# A Nanobody Against a DUF3006 Domain-Containing Protein

The target is a DUF3006 domain-containing protein from Chitinophaga, possibly one domain of it. The binder is a nanobody, numbered here straight along its chain.

Target sequence: MEQFTLDFDLDGKGYIVVVTPQTMPDGTIYNARLEDLDIRFLPAEDGSLLPVSTTGADPRLLNAIATRILERVNAKNRGKDMGSIP

Starting nanobody: QVQLVESGGGLVQAGGSLRLSCAASGFTISSYSMGWYRQAPGKEREFVAAIKSGTDRAYYADSVKGRFTISRDNAKNTVYLQMNSLKPEDTAVYYCAVIPHYSSSSSDFDDYWGQGTQVTVSS

The two are predicted to dock like this:
């Protein structure tokens, strides 16, 4: 699964997050690298992504990352390339 | 018309250095986060480095941290990747890209990619 990069600002702070999808039989896990912090996002039954394997991270930041992963993935699944790596 | 042109690749011995350039036209790089990616034979493309819009803060993959430096010259509309202490594992085609800032109101200005430049590191 090809890595992709998220670029966004939250509360006036800029973030670059590298996401590595990992395809599993039960769905895709998304491993997000935020500087030195690794955050694993698991698919939930309602279609959201649930962060695991981290503590102390700002819940608003975790939600921002999860939302942007889903938007990037959903755009690609509709057959429209929204900035995939060549 | 948006265009990215990578250059500076070549053959180099392990331990050597190369400096890649990415000349941009059709847009102003200072307004965007810019990135370098690479693809080795038989592997998927992977993130190498990014430089954040506004702050110019640099971000690196663990495999290159401490050896590679991303920078840009806004006056020349050019992004650079200085690669030091090269290893055979760094052999790949290196691509420059525009990283679109997330926004629901963004234009269709998706990631734009150059043609790539080959870097070959011999042992």
């Amino acid at each position: 699964m090809e890595q992709f990069t998220l670029d966004f600002d939250l509360d006036g702070k800029g973030y670059i997050v590298v996401v590595t999808p990992q395809t599993m039989p039960d769905g895709t896990i998304y491993n997000a690298r935020l500087e030195d912090l690794d955050i694993r996002f698991l698919p939930a039954e309602d279609g959201s992504l649930l962060p695991v394997s981290t503590t102390g991270a700002d819940p608003r930041l975790l939600n921002a990352i999860a939302t942007r992963i889903l938007e990037r993935v959903n755009a690609k699944n509709r057959g429209k390339d929204m900035g995939s790596i060549p | 018309q948006v265009q990215l042109v990578e250059s500076g690749g070549g053959l180099v011995q392990a331990g050597g250095s190369l400096r890649l350039s990415c000349a941009a036209s059709g847009f102003t790089i200072s307004s965007y986060s810019m990135g370098w990616y690479r693809q080795a034979p038989g592997k998927e493309r992977e993130f190498v480095a990014a430089i954040k819009s506004g702050t110019d803060r640099a971000y690196y993959a663990d495999s290159v941290k401490g050896r590679f430096t991303i920078s840009r010259d806004n006056a020349k509309n050019t992004v650079y990747l200085q690669m030091n202490s090269l290893k055979p594992e760094d052999t790949a085609v290196y691509y420059c890209a525009v990283i679109p800032h997330y926004s629901s109101s963004s234009s269709d200005f998706d990631d734009y990619w150059g043609q790539g430049t080959q870097v070959t590191v011999s042992s």

How does the starting design sit? Its CDR2 and CDR3 lie along the target strands holding Thr5, Asp7 and Ile16. Binder Lys52 forms salt bridges with target Asp7 and Asp9, and binder Ser33 hydrogen-bonds to Asp7. CDR3 also reaches the helix bearing Arg68, Glu71 and Arg72. At the edge, framework Arg45 pairs with Glu2, while Arg57 pairs with Glu35.

Every structure and outcome below is computed, not measured: these are a prediction model's expectations, and real binding may differ. Each mutant is built on the incumbent, the best design so far, and replaces it only if predicted to bind better.

## S33F and Y102T

What if Ser33 in CDR1 becomes phenylalanine and Tyr102 in CDR3 becomes threonine? Ser33 hydrogen-bonds to target Asp7; Tyr102 pairs backbone to backbone with Asp7, packs against Arg68 and Glu71, and hydrogen-bonds to Glu71.

The mutant is far less likely to bind, by the model, and the incumbent stays. No dependable placement emerges, so new contacts cannot be read. Phe33 is bulky and cannot replace serine's hydrogen bond, a possible cause, but the pair cannot be separated.

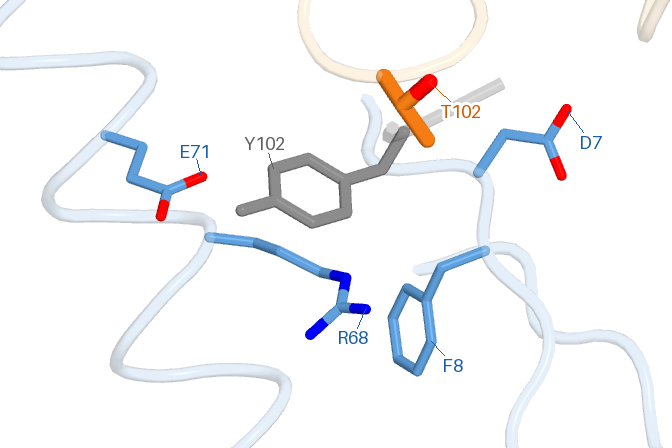
Y102T near target residues Asp7, Phe8, Arg68 and Glu71, with the old side chain gray, the new one orange and the target blue. Dashes in these pictures mark polar contacts in a single prediction; the description keeps to bonds found in a majority of the models.

## S53G and Y59E

Can CDR2 take glycine at Ser53 and glutamate at Tyr59? Ser53 only grazes Asp7, whereas Tyr59 packs against target Ile16 and Glu35.

By the model, this mutant is less likely to bind; the incumbent holds. Glu59 still packs on Ile16 but now sits near Glu35, and repulsion between the two negative charges is a likely cost. Gly53 touches nothing steadily. New contacts from Ala50 to Ile16 and from Arg57 to the backbone of Gly14 do not make up for it.

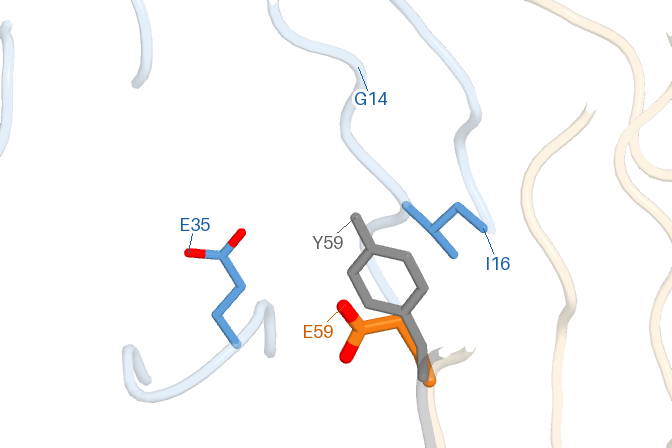
Y59E near target residues Gly14, Ile16 and Glu35.

## S33T and P100L

Does a slightly larger hydroxyl residue suit position 33, alongside leucine at Pro100 in CDR3? Ser33 hydrogen-bonds to Asp7, and Pro100 merely brushes that residue.

The incumbent survives, as the mutant is less likely to bind, by the model. Thr33 keeps the hydrogen bond and also packs on Asp7; Leu100 makes only slight contact with Asp7 and Ile85. Meanwhile Lys52 loses its packing on Asp7 and Tyr15. Threonine's added bulk may crowd this spot, though the leucine could share the blame.

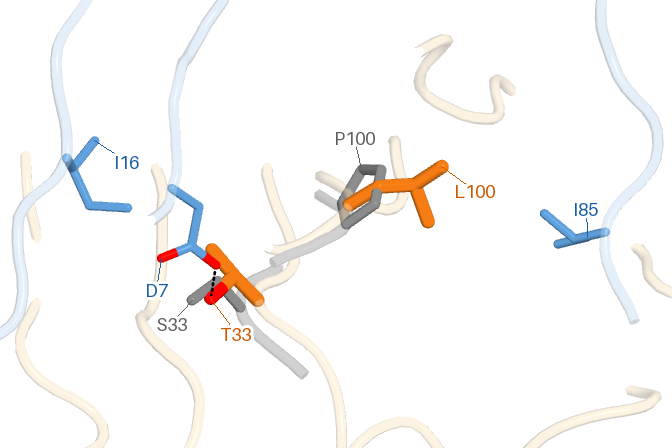
S33T and P100L near target residues Asp7, Ile16 and Ile85.

## H101K and Y102N

What happens when two neighbors in CDR3 change, His101 to lysine and Tyr102 to asparagine? His101 packs on Asp7 and Phe8 and hydrogen-bonds to Asp9, side chain and backbone. Tyr102 holds Asp7, Arg68 and Glu71 as before.

The mutant is about as likely to bind, by the model, so the incumbent remains. The pose shifts. Lys101 packs on Asp7 and forms a salt bridge with Asp9. Asn102 keeps the backbone pairing with Asp7, packs on Arg68, and hydrogen-bonds to Arg72 and the backbone of Asp7. Arg45 no longer packs on Glu2. New polar contacts probably offset those lost.

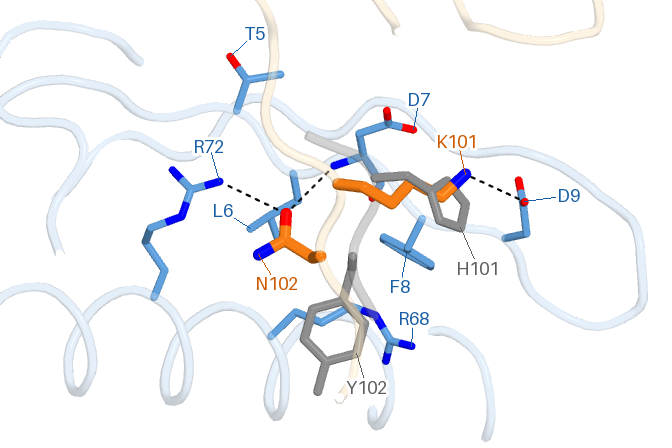
Y102N and H101K near target residues Thr5, Leu6, Asp7, Phe8, Asp9, Arg68 and Arg72.

## S33T and R57D

What if S33T returns, now with aspartate at Arg57 in CDR2? Ser33 hydrogen-bonds to Asp7, and Arg57 forms a salt bridge with target Glu35.

Less likely to bind, by the model, the mutant leaves the incumbent in place. Thr33 again bonds to and packs on Asp7, but Asp57 has no steady partner. Packing by Glu44 on Met1 and by Lys52 on Asp7 and Tyr15 also disappears. Putting a negative charge where Arg57 met Glu35 is a plausible cause, with threonine's share unknown.

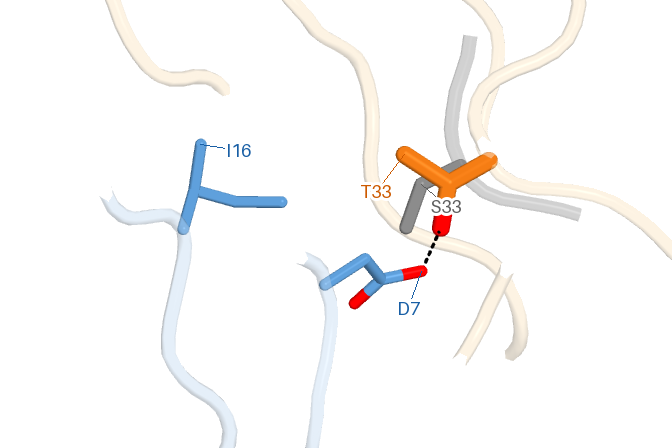
S33T near target residues Asp7 and Ile16.

## A50Y and R57Y

Could two tyrosines enrich CDR2, at Ala50 and Arg57? Ala50 lightly touches Ile16, and Arg57 holds Glu35 through its salt bridge.

By the model, the mutant is far less likely to bind, and the incumbent stays. The model finds no dependable placement. Tyrosine is much larger than alanine and may not fit at position 50, while Tyr57 lacks arginine's charge; which matters more is unresolved.

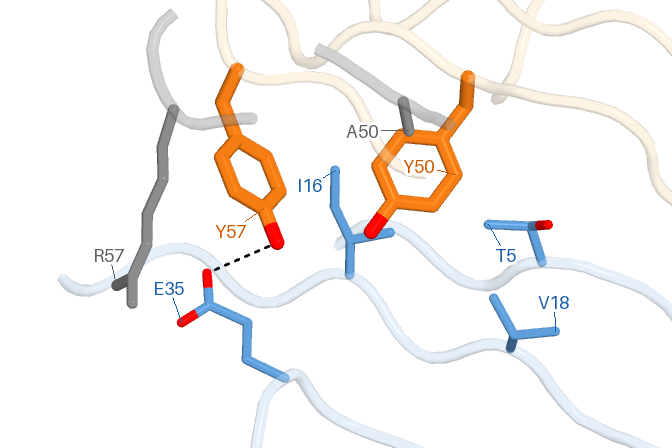
A50Y and R57Y near target residues Thr5, Ile16, Val18 and Glu35.

## S33A and D111S

Are the polar groups at Ser33 and Asp111 needed? Ser33 hydrogen-bonds to Asp7, and Asp111, in CDR3, forms a salt bridge with target Arg72.

The model makes this mutant less likely to bind, and the incumbent is kept. Ala33 can only pack on Asp7, Ser111 merely skims Arg72, and Lys52 loses its packing on Asp7. The missing hydrogen bond and salt bridge are together the likely reason.

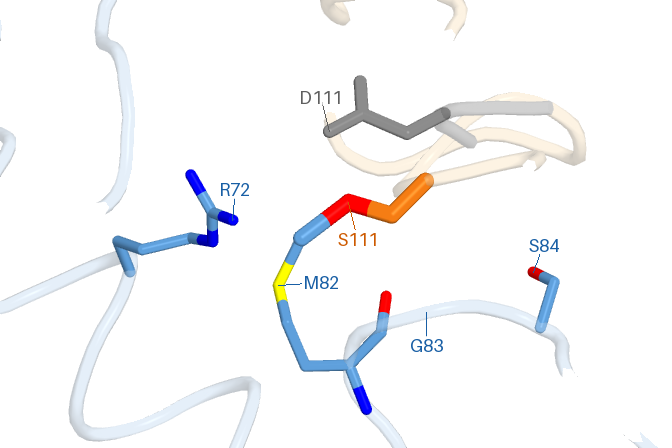
D111S near target residues Arg72, Met82, Gly83 and Ser84.

## K52R and R57H

Can one basic residue stand in for another in CDR2, with arginine at Lys52 and histidine at Arg57? Lys52 bridges to Asp7 and Asp9 and packs along Asp7, Gly14, Tyr15 and Ile16; Arg57 pairs with Glu35.

This mutant is less likely to bind, by the model, so the incumbent carries on. Arg52 keeps both salt bridges and adds a hydrogen bond to the backbone of Phe8, but stops packing on Asp7 and Tyr15. His57 makes no steady contact. Histidine is shorter and often uncharged, which probably explains the lost link to Glu35.

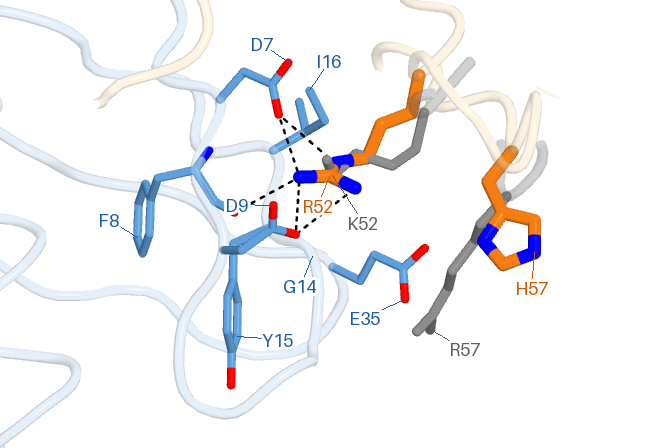
K52R and R57H near target residues Asp7, Phe8, Asp9, Gly14, Tyr15, Ile16 and Glu35.

## I99H and Y102K

How does CDR3 cope with histidine at Ile99 and lysine at Tyr102? Ile99 packs on target Thr5, and Tyr102 spans Asp7, Arg68 and Glu71.

The mutant is less likely to bind, by the model; no change of incumbent. The pose shifts, His99 packs on Asp7 instead of Thr5, and Lys102 finds no steady partner. His101 loses its packing on Asp7 and Phe8. Asp108 gains a salt bridge with Arg72, and Ala50 packs on Ile16. Losing the greasy side chain at 99 may hurt, but the shift clouds the cause.

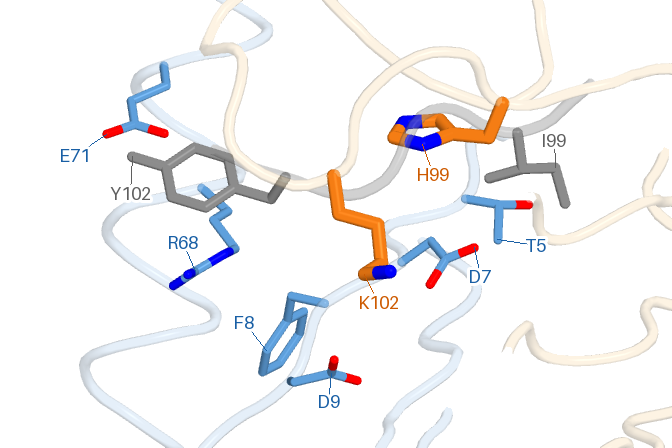
Y102K and I99H near target residues Thr5, Asp7, Phe8, Asp9, Arg68 and Glu71.

## Y59F and I99V

Do small trims matter, Tyr59 to phenylalanine and Ile99 to valine? Tyr59 packs on Ile16 and Glu35, and Ile99 on Thr5.

By the model, they leave the mutant less likely to bind, and the incumbent stands. Phe59 keeps Ile16 but loses Glu35; Val99 still packs on Thr5. Arg45 stops packing on Glu2. These modest losses do not fully explain the result.

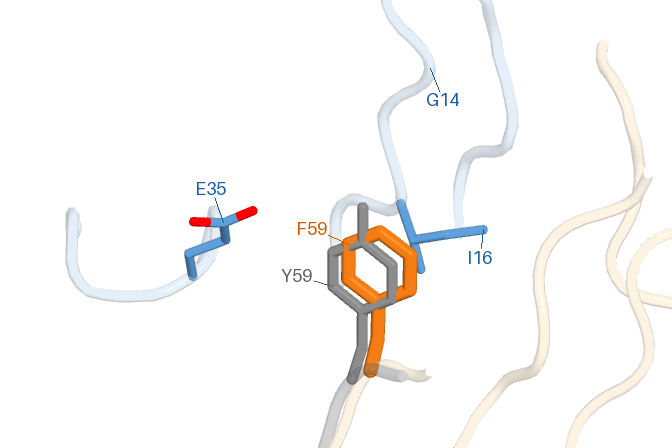
Y59F near target residues Gly14, Ile16 and Glu35.

## Y102K and D110F

What if Y102K is paired with phenylalanine at Asp110 in CDR3? Tyr102 holds Asp7, Arg68 and Glu71, while Asp110 barely reaches target Asp81.

The mutant is about equally likely to bind, by the model, and the incumbent is retained. Lys102 now forms a salt bridge with Glu71 but gives up the other contacts. Phe110 still just grazes Asp81, while Val2, Phe27 and Tyr32 begin packing on Ile85. Those gains may balance the losses.

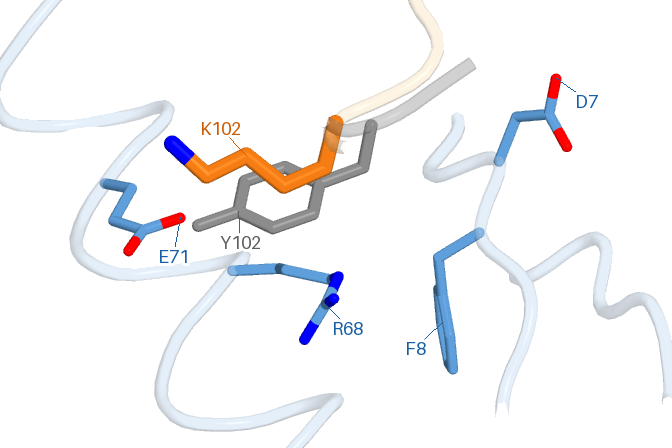
Y102K near target residues Asp7, Phe8, Arg68 and Glu71.

## S53F and I99E

Would phenylalanine at Ser53 and glutamate at Ile99 serve better? Ser53 lightly touches Asp7, and Ile99 packs on Thr5.

The mutant proves less likely to bind, by the model, leaving the incumbent unchanged. Phe53 makes no steady contact, and Glu99 trades packing for a hydrogen bond to Thr5. The pose shifts, with Phe47 packing on Thr5 and Ala50 on Ile16. A charge in place of a greasy side chain is a likely drawback.

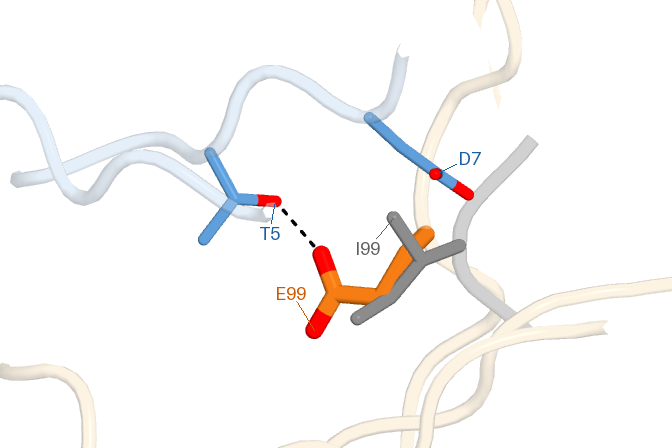
I99E near target residues Thr5 and Asp7.

## F109Y and D110Y

Can two adjacent tyrosines help the end of CDR3? Phe109 has no steady target contact, and Asp110 barely meets Asp81.

This mutant is more likely to bind, by the model, and becomes the incumbent. The pose shifts: Tyr109 packs on Arg72 and Ala75, hydrogen-bonds to Arg72, and pairs backbone to backbone with Gly83. Tyr110 packs on Ile85. The probable benefit is broad aromatic contact where there was little, though the two substitutions are not separated.

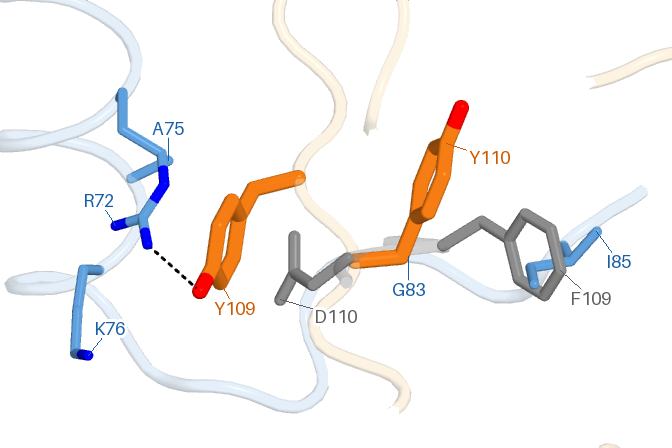
F109Y and D110Y near target residues Arg72, Ala75, Lys76, Gly83 and Ile85.

## Y59G and I99L

With both new tyrosines in place, can Tyr59 become glycine and Ile99 leucine? Tyr59 now packs on Ile16, and Ile99 on Thr5.

The mutant is far less likely to bind, by the model, so the incumbent stays. No trustworthy placement results. Glycine has no side chain to cover Ile16, a likely weakness, but leucine's part cannot be excluded.

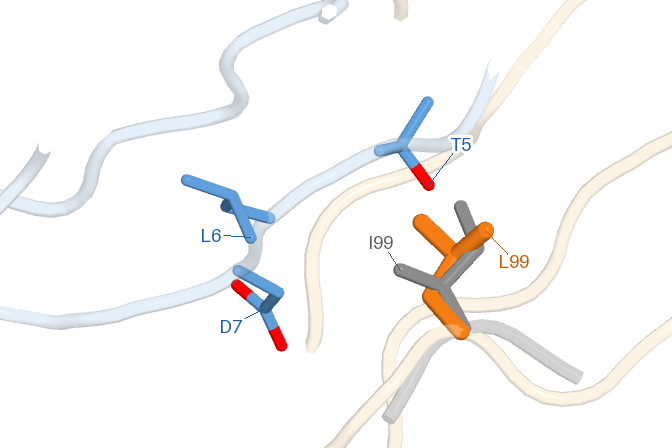
I99L near target residues Thr5, Leu6 and Asp7.

## Y59L and Y110R

What about leucine at Tyr59 and arginine at the new Tyr110? The first packs on Ile16, the second on Ile85.

Less likely to bind, by the model, the mutant does not displace the incumbent. Leu59 keeps Ile16, but Arg110 packs on Asp81 and Gly83 instead of Ile85. Arg45 loses its salt bridge with Glu2, Lys52 its packing on Asp7, and Tyr102 its packing on Leu6. New contacts from Ala50 to Ile16, Arg57 to the backbone of Gly14, and Tyr102 to Glu71 fall short. A charged group suits greasy Ile85 less well, which may contribute.

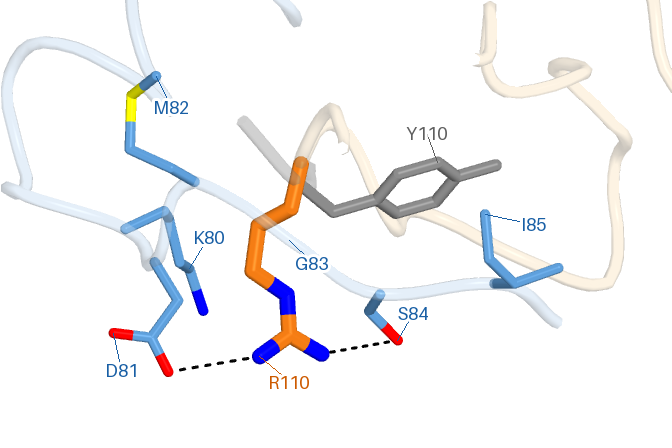
Y110R near target residues Lys80, Asp81, Met82, Gly83, Ser84 and Ile85.

## H101Y and S107Y

Is there room for more tyrosine in CDR3, at His101 and Ser107? His101 packs on Asp7 and Phe8; Ser107 just touches Arg78.

The mutant is more likely to bind, by the model, and takes over as incumbent. Tyr101 packs on Asp7, Phe8 and Asp9 and hydrogen-bonds to Asp9, while Tyr107 packs on Glu71. Tyr32 gains Pro86, and the backbone of Tyr102 bonds to Arg68. Lys52 loses packing on Asp7, and Tyr109 its hydrogen bond to Arg72. Larger side chains probably help by covering more surface.

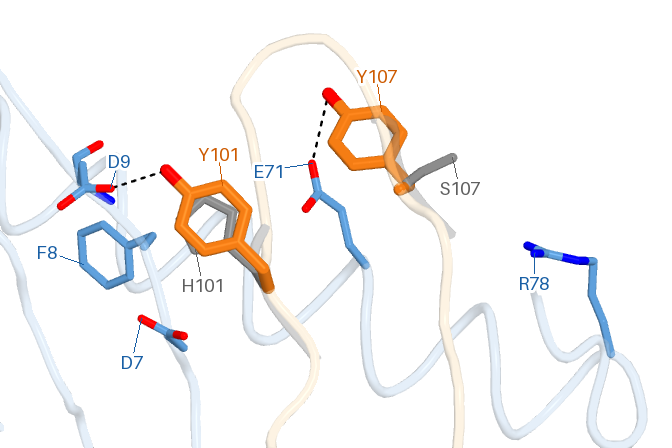
H101Y and S107Y near target residues Asp7, Phe8, Asp9, Glu71 and Arg78.

## Y32H and Y102N

Can two tyrosines shrink, Tyr32 in CDR1 to histidine and Tyr102 to asparagine? Tyr32 packs on Ile85 and Pro86 and hydrogen-bonds to the backbone of Pro86. Tyr102 packs on Leu6, Arg68 and Arg72, while its backbone bonds to Asp7 and Arg68.

By the model, the mutant is more likely to bind and becomes the incumbent. His32 keeps Ile85 and the bond to Pro86. Asn102 keeps both backbone links and the packing on Arg68, and hydrogen-bonds to Glu71; Tyr109 also packs on Lys76. Asparagine's compact polar side chain may suit this charged patch, but the pair shares the credit.

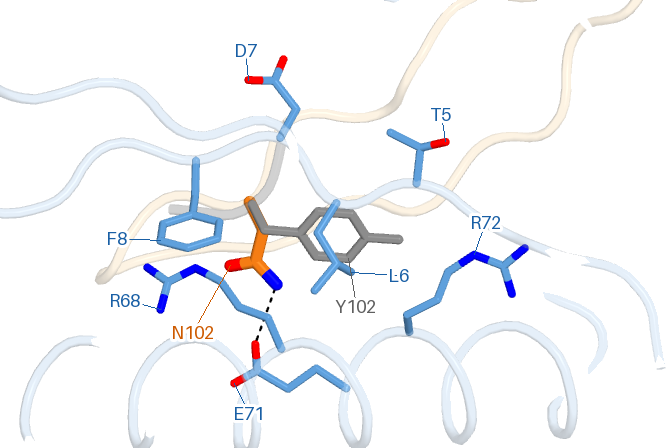
Y102N near target residues Thr5, Leu6, Asp7, Phe8, Arg68, Glu71 and Arg72.

## The final design

Which design ends as the best? It is the last incumbent, carrying Y32H, H101Y, Y102N, S107Y, F109Y and D110Y. By the model, it is far more likely to bind than the starting design.

Final nanobody: QVQLVESGGGLVQAGGSLRLSCAASGFTISSHSMGWYRQAPGKEREFVAAIKSGTDRAYYADSVKGRFTISRDNAKNTVYLQMNSLKPEDTAVYYCAVIPYNSSSSYDYYDYWGQGTQVTVSS

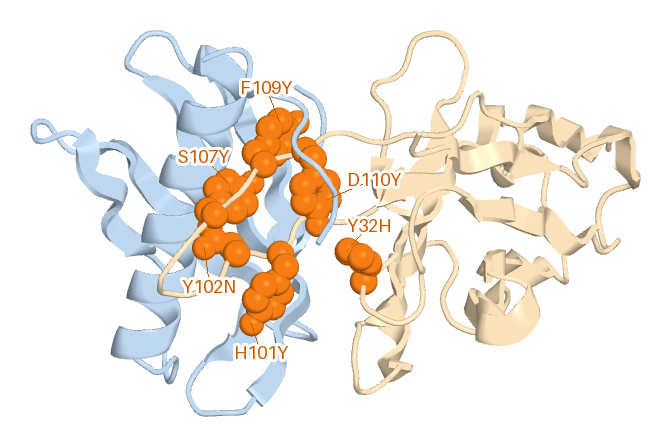
The whole final complex, with the target pale blue, the binder pale orange and the side chains that differ from the start as orange spheres.

## What this target wants from a binder

Which positions carry the interface? The predictions favor small, polar Ser33 and basic Lys52 facing the acidic strand around Asp7 and Asp9, with Arg57 opposite Glu35. Every substitution tried at these positions sits in a losing mutant, though always alongside another change. Tyr59 over Ile16 and Ile99 over Thr5 follow the same pattern: keep the aromatic ring and the greasy side chain.

Where does change pay? In CDR3, tyrosines at 101, 107, 109 and 110 are favored, spreading over Asp7 to Asp9, the helix from Glu71 to Lys76, and Ile85. Position 102 is more tolerant: asparagine appears in an even result and a winning one, lysine in an even result and a losing one.

What should be avoided? The predictions speak against negative charge near Glu35, bulk at position 33 and probably at 50, and loss of the side chain at 59. Arginine at 110 also looks unfavorable. Since substitutions came in pairs, each of these remains a lead to test singly, not a settled rule.